Researcher: The target is a pentatricopeptide repeat-containing protein from Acereae.

Target sequence: MLNQGVHPTTVTFNVLLDELCKSGKMDEANMLYKLMIHRGVQPNTYTYNILMDGYCLVGRIHEADKLFVSMASKGFMPNVVSYNILIDGYCNNKKVDEAMNLYREMISKGIRPDVVNYNTLLISLFNVGRVGDARKLFDEMQVNDVAS

Starting minibinder: RRRRRLRRRRRRFFERMEEKFERYDEALASSSDSDSISEIAAELLRLWQEFMRFLYLNAREAR

The predicted pose of the binder on its target:
Amino acid sequence: MLNQGVHPTTVTFNVLLDELCKSGKMDEANMLYKLMIHRGVQPNTYTYNILMDGYCLVGRIHEADKLFVSMASKGFMPNVVSYNILIDGYCNNKKVDEAMNLYREMISKGIRPDVVNYNTLLISLFNVGRVGDARKLFDEMQVNDVAS
Amino acid sequence: RRRRRLRRRRRRFFERMEEKFERYDEALASSSDSDSISEIAAELLRLWQEFMRFLYLNAREAR
């Protein structure tokens, strides 16, 4: 029994899912995910991050958002990577307010944004001409970096 | 010595960003033409992207 938890079945599925998602083959990725479930191979947070990133890549941001919301109900807590994927997805789809809401949510849940999160948000704010909001976010980043 | 130089460059970069944000605010307050305001905003974006390239390259080299 000792190798079920370290058996590469979850890792193997995640590698294949990641390859399909990065190629934009979301129908195939979703079929492979269903196979993973039918075989009793347990997904992890990385599995959902891979699928979310794939949905964002092909512009299906609402599907990515649904996965993000469902992670908690399935016992998986979103992490900084989960938030960055969805924030990036919203920014790339010109939904800056939704991305900013996620930034505020991650802070309220004690998840510290990293420089990638700030970069994604700042570029998006500059591109839509919200320079005042970009300044506020830049100031928040400096307080966090200076304090640390 | 390399680490100290990197910190100094990072600090100088943040100072440049703050100066350009101040210039942006001044341009808005003085009712400068929209081309001048848009150019300062574009400079802010270019400077931020330059800083991100600097951070990315140094993180890669630190590996």
């Amino acid at each position: 029994m000792l190798n079920q938890g370290v058996h590469p079945t979850t890792v193997t599925f995640n590698v294949l899912l990641d390859e399909l998602c990065k190629s934009g083959k979301m129908d195939e990725a979703n079929m492979l995910y269903k196979l993973m479930i039918h075989r009793g191979v347990q997904p992890n947070t990385y599995t959902y991050n891979i699928l979310m990133d794939g949905y964002c890549l092909v512009g299906r941001i609402h599907e990515a958002d649904k996965l993000f919301v469902s992670m908690a109900s399935k016992g998986f807590m979103p992490n900084v990577v989960s938030y960055n994927i969805l924030i990036d997805g919203y920014c790339n789809n010109k939904k800056v307010d939704e991305a900013m809401n996620l930034y505020r949510e991650m802070i309220s849940k004690g998840i510290r944004p990293d420089v990638v999160n700030y970069n994604t948000l700042l570029i998006s704010l500059f591109n839509v001409g919200r320079v005042g909001d970009a300044r506020k976010l830049f100031d928040e980043m400096q307080v966090n970096d200076v304090a640390s | 010595r390399r680490r100290r130089r990197l910190r100094r460059r990072r600090r100088r970069f943040f100072e440049r960003m703050e100066e350009k944000f101040e210039r942006y605010d001044e341009a808005l307050a003085s009712s400068s033409d929209s081309d001048s305001i848009s150019e300062i905003a574009a400079e802010l974006l270019r400077l931020w992207q330059e800083f991100m390239r600097f951070l990315y390259l140094n993180a890669r080299e630190a590996r």

Modeller: Every structure and effect here is a computed prediction, not a measurement.

Researcher: I'm thinking about E18K+M52L for the binder. Worth it?

Modeller: Probably not; binding is predicted to fall. E18, on binder helix 1, sits near the like-charged target D139, so lysine looks reasonable. M52, on helix 2, rests against target V115 and N119. The mutant cannot be placed reliably, which leaves the responsible substitution unclear.

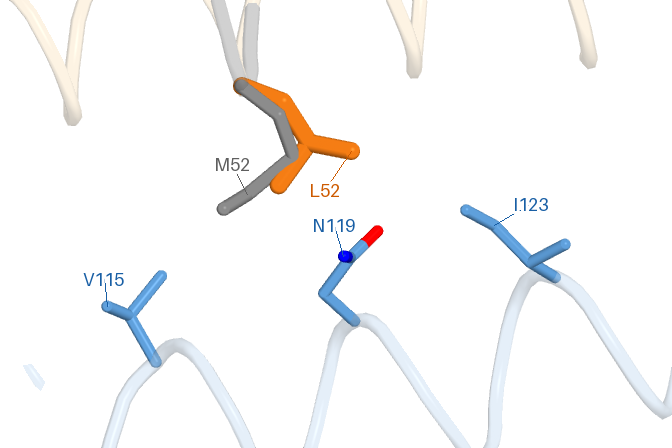
M52L beside target V115, N119 and I123, with the old side chain gray, the new one orange and target residues blue. These views use one predicted model apiece and draw its polar contacts as dashes; the text counts only contacts that most of the models share.

Researcher: Will F21V+L45Q let the binder engage the target more strongly?

Modeller: No, less strongly, by prediction. F21 spans target F126, V131, A134, R135 and F138, while binder L45 meets target I123 and F126. The new contacts are uncertain, but a small valine and a polar glutamine probably cover this largely hydrophobic patch poorly.

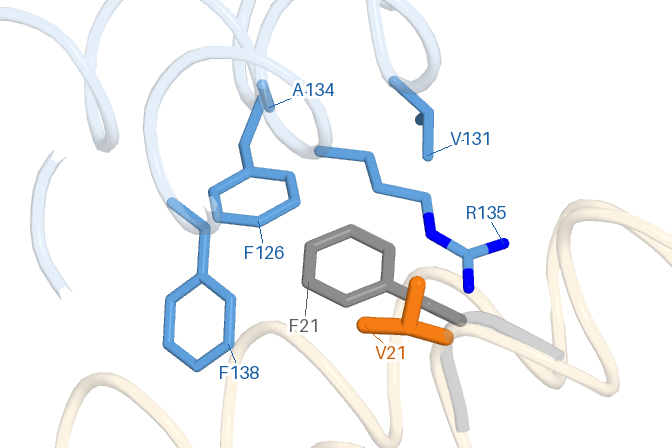
F21V laid onto the earlier design's pose, among target F126, V131, A134, R135 and F138.

Researcher: Does E22W+W48I make the binder less effective?

Modeller: Yes, weaker binding is expected. E22 only grazes target R135, but binder W48 hydrogen-bonds to target N119 and lies against it, L122, F138 and M141. No dependable complex emerges. Isoleucine lacks both the broad ring and its hydrogen-bond donor, though E22W may also contribute.

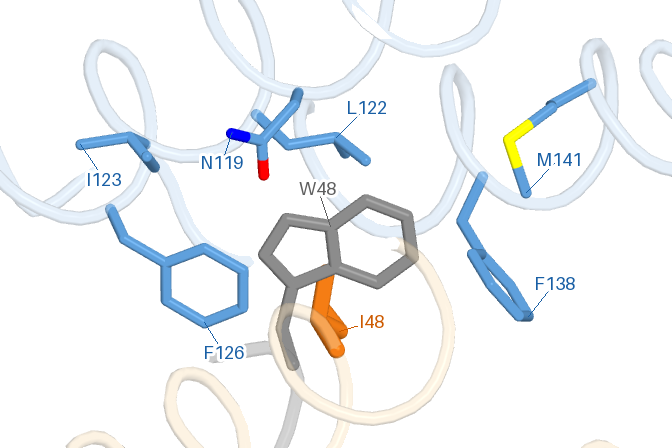
W48I among target N119, L122, I123, F126, F138 and M141.

Researcher: Is L45I+L55K worth making?

Modeller: Probably not; predicted binding drops, with no clear placement. Isoleucine branches nearer the backbone and may spoil L45's fit against target I123 and F126. Alternatively, a charge may be unwelcome where binder L55 skims target V115.

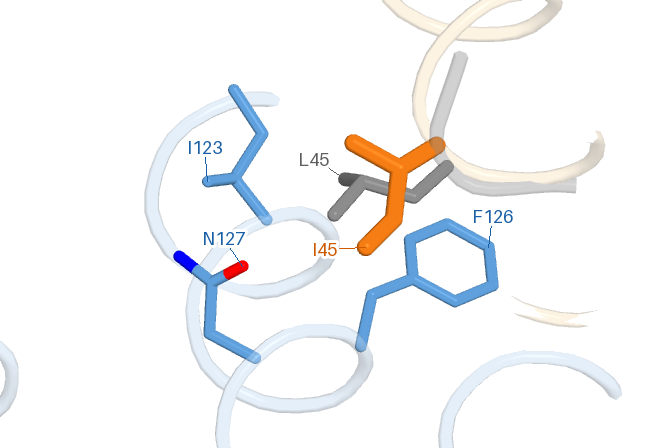
L45I near target I123, F126 and N127.

Researcher: Will F14R strengthen the binder's hold?

Modeller: Yes, it is predicted to, and this becomes the best design so far. On helix 1, F14 contacts target F138, M141 and Q142. Arginine keeps F138 and Q142, and binder W48 gains contact with target F126. A long side chain with a polar tip may suit this partly polar edge better than a ring.

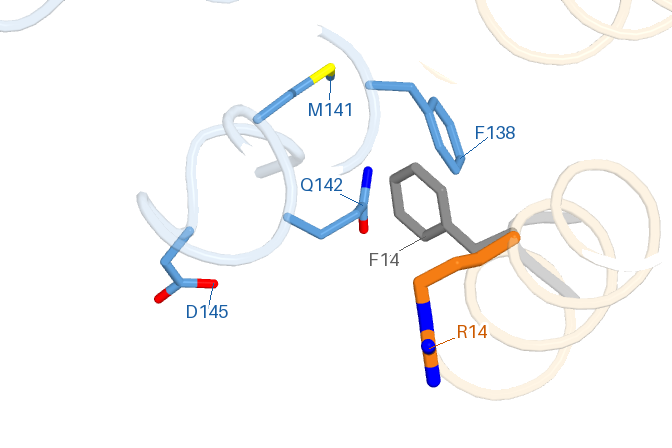
F14R beside target F138, M141, Q142 and D145.

Researcher: With F14R carried forward, does R10H weaken binding?

Modeller: No, predicted binding is about the same. R10, on helix 1, hydrogen-bonds to the backbone of target A147 and touches S148. Histidine bonds to target D145 instead, so one polar contact seems to replace another.

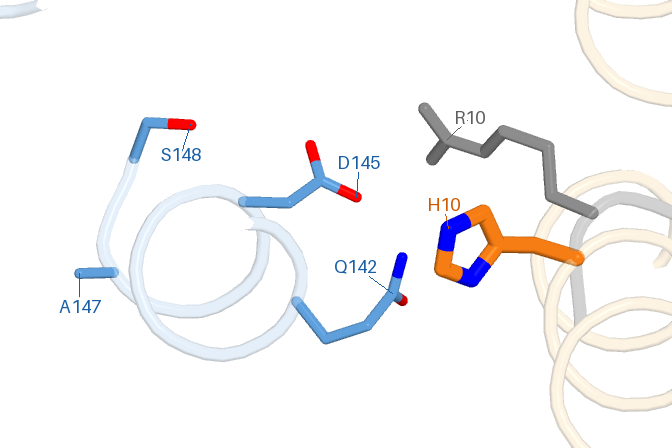
R10H near target Q142, D145, A147 and S148.

Researcher: I'm considering R14K+D25R. Worth it?

Modeller: Probably not; binding is predicted to fall sharply. R14 lies against target F138 and Q142, and binder D25 forms a salt bridge with target R135. The mutant's position is unresolved. D25R plausibly turns attraction into repulsion, but the lysine's share cannot be separated.

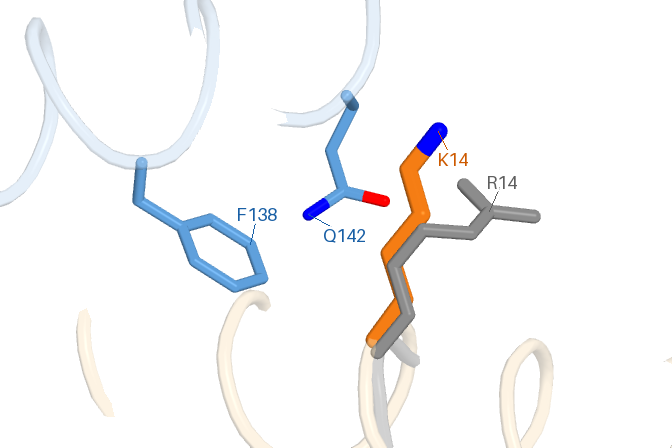
R14K beside target F138 and Q142.

Researcher: Will E22D+E43Q let it bind more strongly?

Modeller: Yes, more strongly in the prediction, making this the best design so far. Where E22 only brushes target R135, the shorter aspartate forms a salt bridge. Binder position 43, on helix 2, has no lasting target contact before or after. The bridge is the likelier explanation, although the substitutions come together.

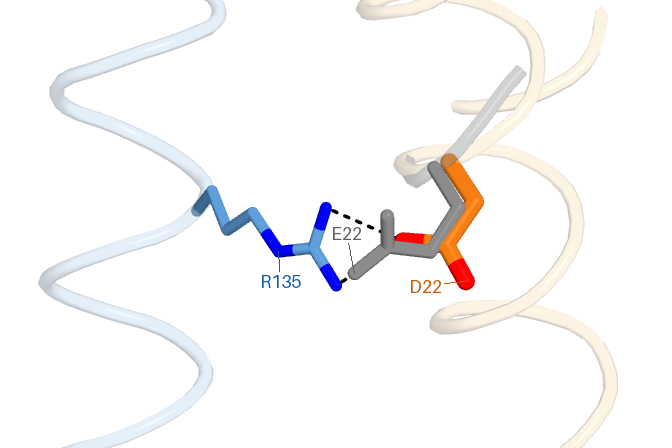
E22D beside target R135.

Researcher: Building on F14R+E22D+E43Q, does F21Y+L55M make the binder less effective?

Modeller: Yes, far less effective, as modelled, and no trustworthy arrangement appears. Tyrosine adds a hydroxyl where F21 nestles among target F126, V131, A134 and F138, and burying it could be costly. Binder L55 hardly reaches target V115, but its substitution cannot be ruled out.

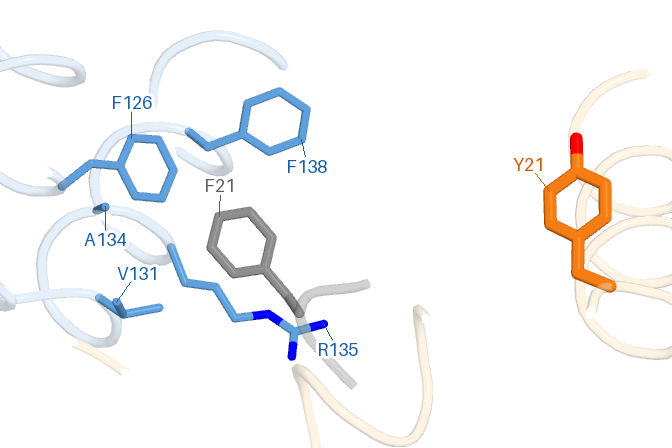
F21Y laid onto the earlier design's pose, among target F126, V131, A134, R135 and F138.

Researcher: Would R10K+L44E be worthwhile?

Modeller: Probably not; a large loss of binding is predicted. R10 bonds to the backbone of target A147, and L44, on binder helix 2, leans on target F126. The new geometry is uncertain. Lysine retains the positive charge, whereas glutamate would put a carboxylate against a hydrophobic ring, a likely mismatch.

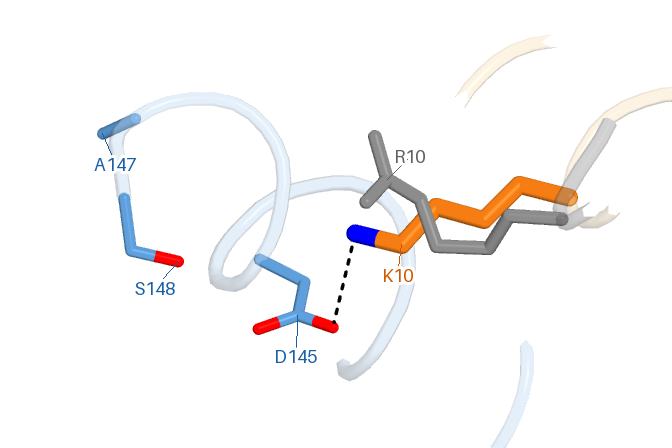
R10K near target D145, A147 and S148.

Researcher: Will R14H give a stronger hold?

Modeller: No, a weaker one is expected. Histidine touches target F138 and Q142 just as arginine does. Binder E18 even gains a salt bridge with target R135, and binder F51 reaches target F138. The contacts do not explain this loss.

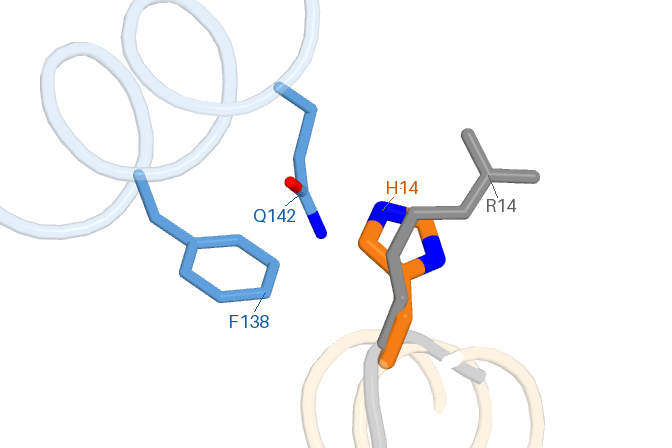
R14H beside target F138 and Q142.

Researcher: Does L44Y make the binder less effective?

Modeller: Yes, predicted binding is much weaker. Leucine fits against target F126, while the tyrosine mutant finds no convincing position. Its larger, hydroxyl-bearing ring may crowd this spot, so an aromatic neighbour does not necessarily call for an aromatic partner.

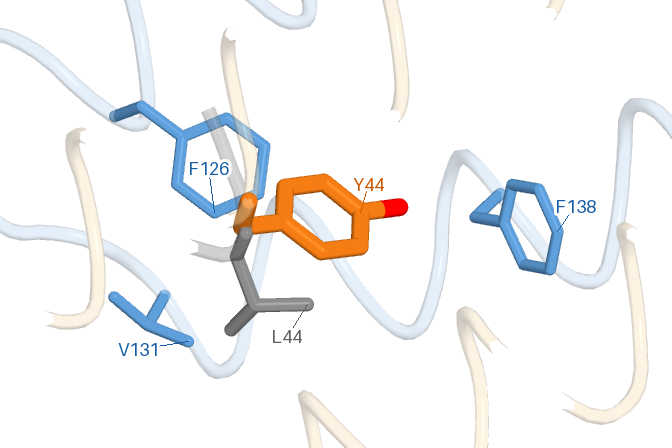
L44Y near target F126, V131 and F138.

Researcher: What about F21R+L44Y? Worth it?

Modeller: Probably not; computed binding falls steeply, and the complex is ill defined. L44Y is already damaging alone beside target F126. Replacing binder F21 with arginine brings no rescue, and would put a charge into the hydrophobic patch around target V131 and A134.

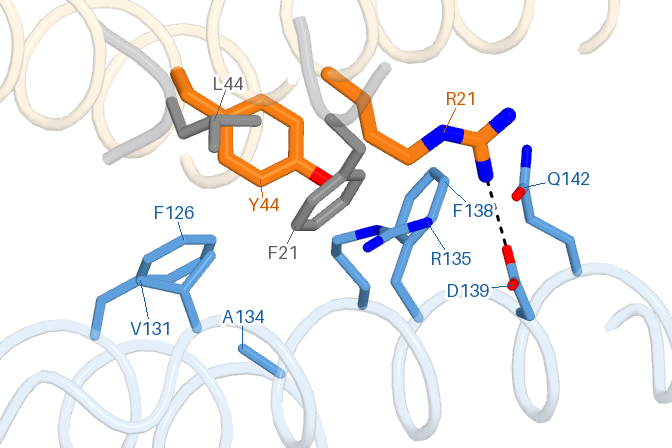
F21R+L44Y with target residues including F126, V131, A134, R135 and F138.

Researcher: Will W48Y let the binder engage more strongly?

Modeller: No, far less strongly, by prediction. Tyrosine still meets target N119, L122, F126 and F138 and adds I123, but loses the N119 hydrogen bond and the M141 contact. Binder L45 also loses target I123. Binder F51 and M52 pick up target F138 and M141, respectively, without making up the difference. Tryptophan's breadth and donor position both seem to matter.

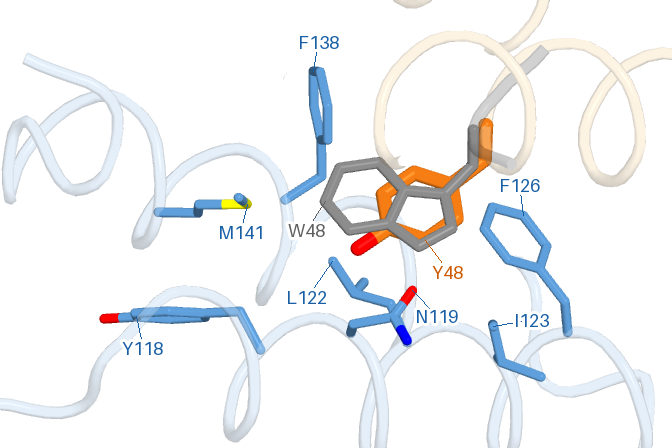
W48Y among target Y118, N119, L122, I123, F126, F138 and M141.

Researcher: Does F51L+L55Q weaken binding?

Modeller: Yes, greatly, according to the prediction. On helix 2, F51 only brushes target M141, and leucine makes no consistent contact. Binder position 55 grazes target V115 either way. Such small contact changes do not account for the drop.

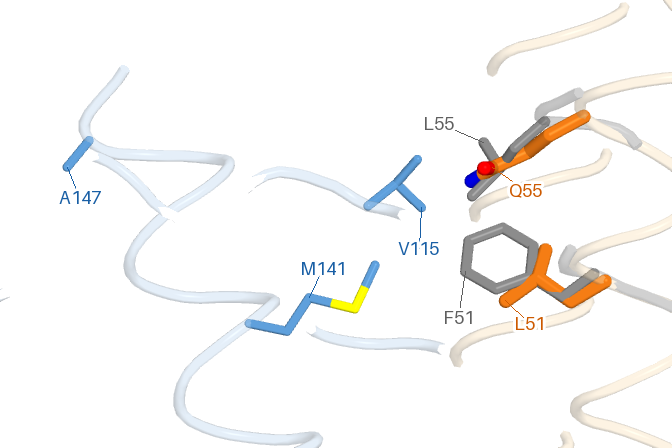
F51L+L55Q near target V115, M141 and A147.

Researcher: I'm thinking about E18Y+A41T. Worth it?

Modeller: Probably, yes. A gain in binding is predicted, giving the best design so far. E18 scarcely meets target R135 and F138, whereas tyrosine lies against target F138 and D139 and hydrogen-bonds to D139. On helix 2, threonine turns A41's glancing touch of target V131 into packing. Both seem to fill spare room, and either could supply the gain.

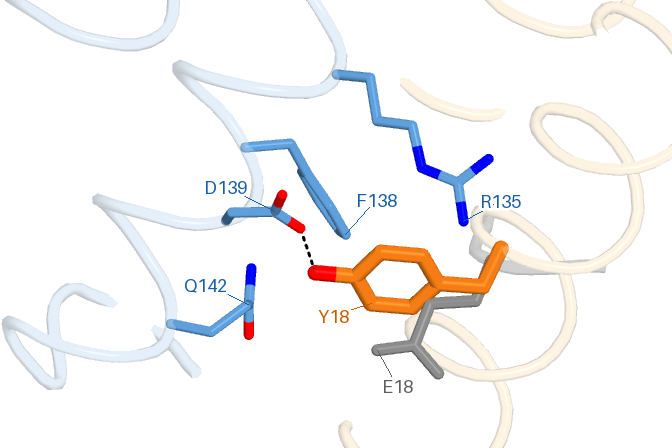
E18Y beside target R135, F138, D139 and Q142.

Researcher: Keeping E18Y+A41T too, will R14Q+D22L strengthen binding?

Modeller: No, it is predicted to be much weaker. Glutamine hydrogen-bonds to target Q142 but gives up F138, and leucine loses the salt bridge to target R135. Those losses apparently outweigh a new bridge from binder R10 to target D145 and contact between binder F51 and target F138.

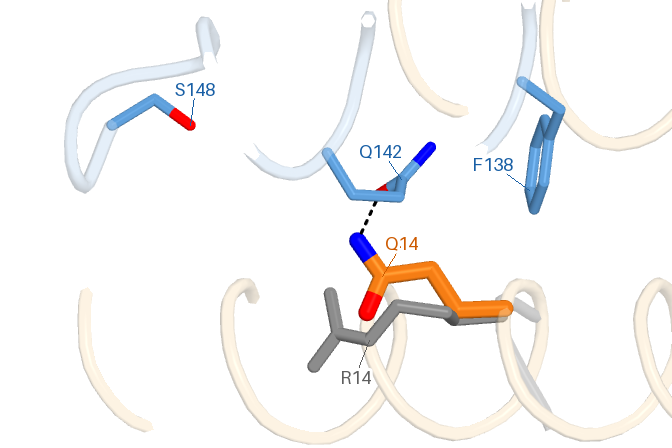
R14Q near target F138, Q142 and S148.

Researcher: Does M17A+L44I make the binder less effective?

Modeller: Yes, far less, as computed. Alanine, on helix 1, still touches target F138 and isoleucine still touches target F126, but binder L45 loses target I123. The smaller residue at 17 or the altered branching at 44 may loosen the fit even though their partners stay the same.

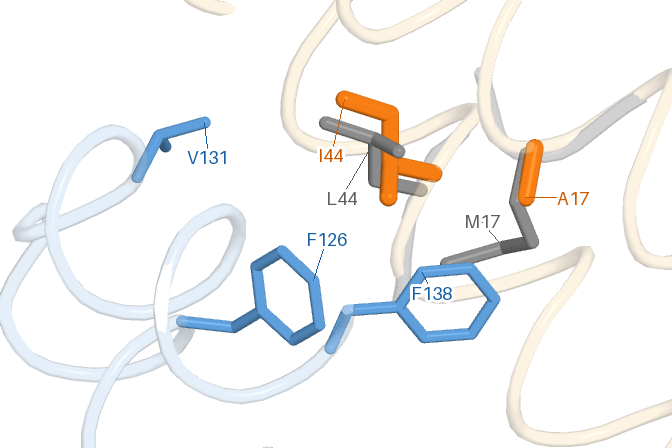
M17A+L44I beside target F126, V131 and F138.

Researcher: Is M52V worth making?

Modeller: Not for binding; essentially no change is expected, so M52 stays. Valine keeps target N119 but loses V115. Binder L55 takes up that contact and binder F51 meets target F138, which may compensate.

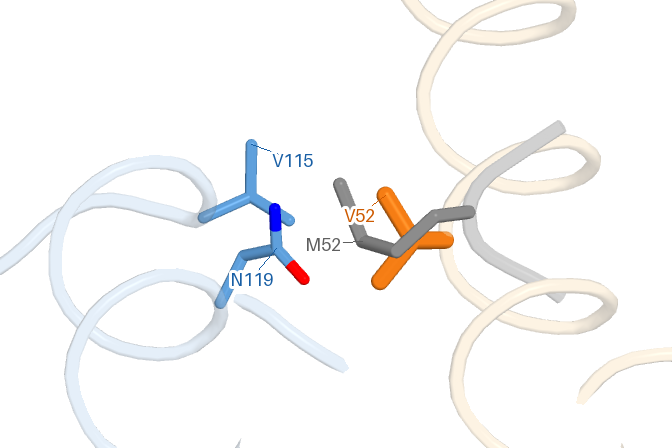
M52V beside target V115 and N119.

Researcher: Which design comes out best overall?

Modeller: The one carrying F14R+E18Y+E22D+A41T+E43Q. It is predicted to bind far better than the start, with a confidently modelled interface.

Its sequence: RRRRRLRRRRRRFRERMYEKFDRYDEALASSSDSDSISEITAQLLRLWQEFMRFLYLNAREAR

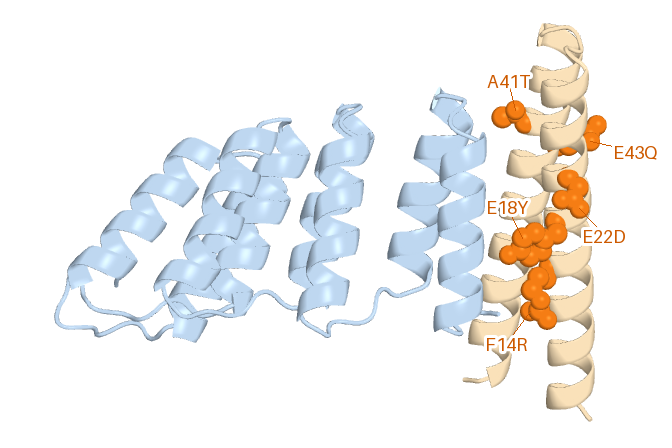
The whole final complex, with the target pale blue, the binder pale orange and side chains that differ from the start as orange spheres.

Researcher: What does this target want from a binder?

Modeller: The predictions favor a closely fitted hydrophobic core around target F126 and F138. The binder supplies phenylalanine at 21, methionine at 17, leucines at 44 and 45, and tryptophan at 48, which also hydrogen-bonds to target N119. Single substitutions support keeping L44 and W48; evidence for the others comes from pairs.

Around that core, they favor binder aspartates at 22 and 25 facing target R135, arginine at 14 beside target Q142, tyrosine at 18 bonding to target D139, and threonine at 41 against target V131. Of these, only the arginine's benefit is isolated. Binder position 10 tolerates histidine, and 52 tolerates valine.

They argue against shrinking the core side chains, changing their branching, adding charges or hydroxyls among them, or removing the acidic partners of target R135. Binder F51 and L55 also deserve caution, since replacing them together is predicted to be very costly despite their slight contact with the target.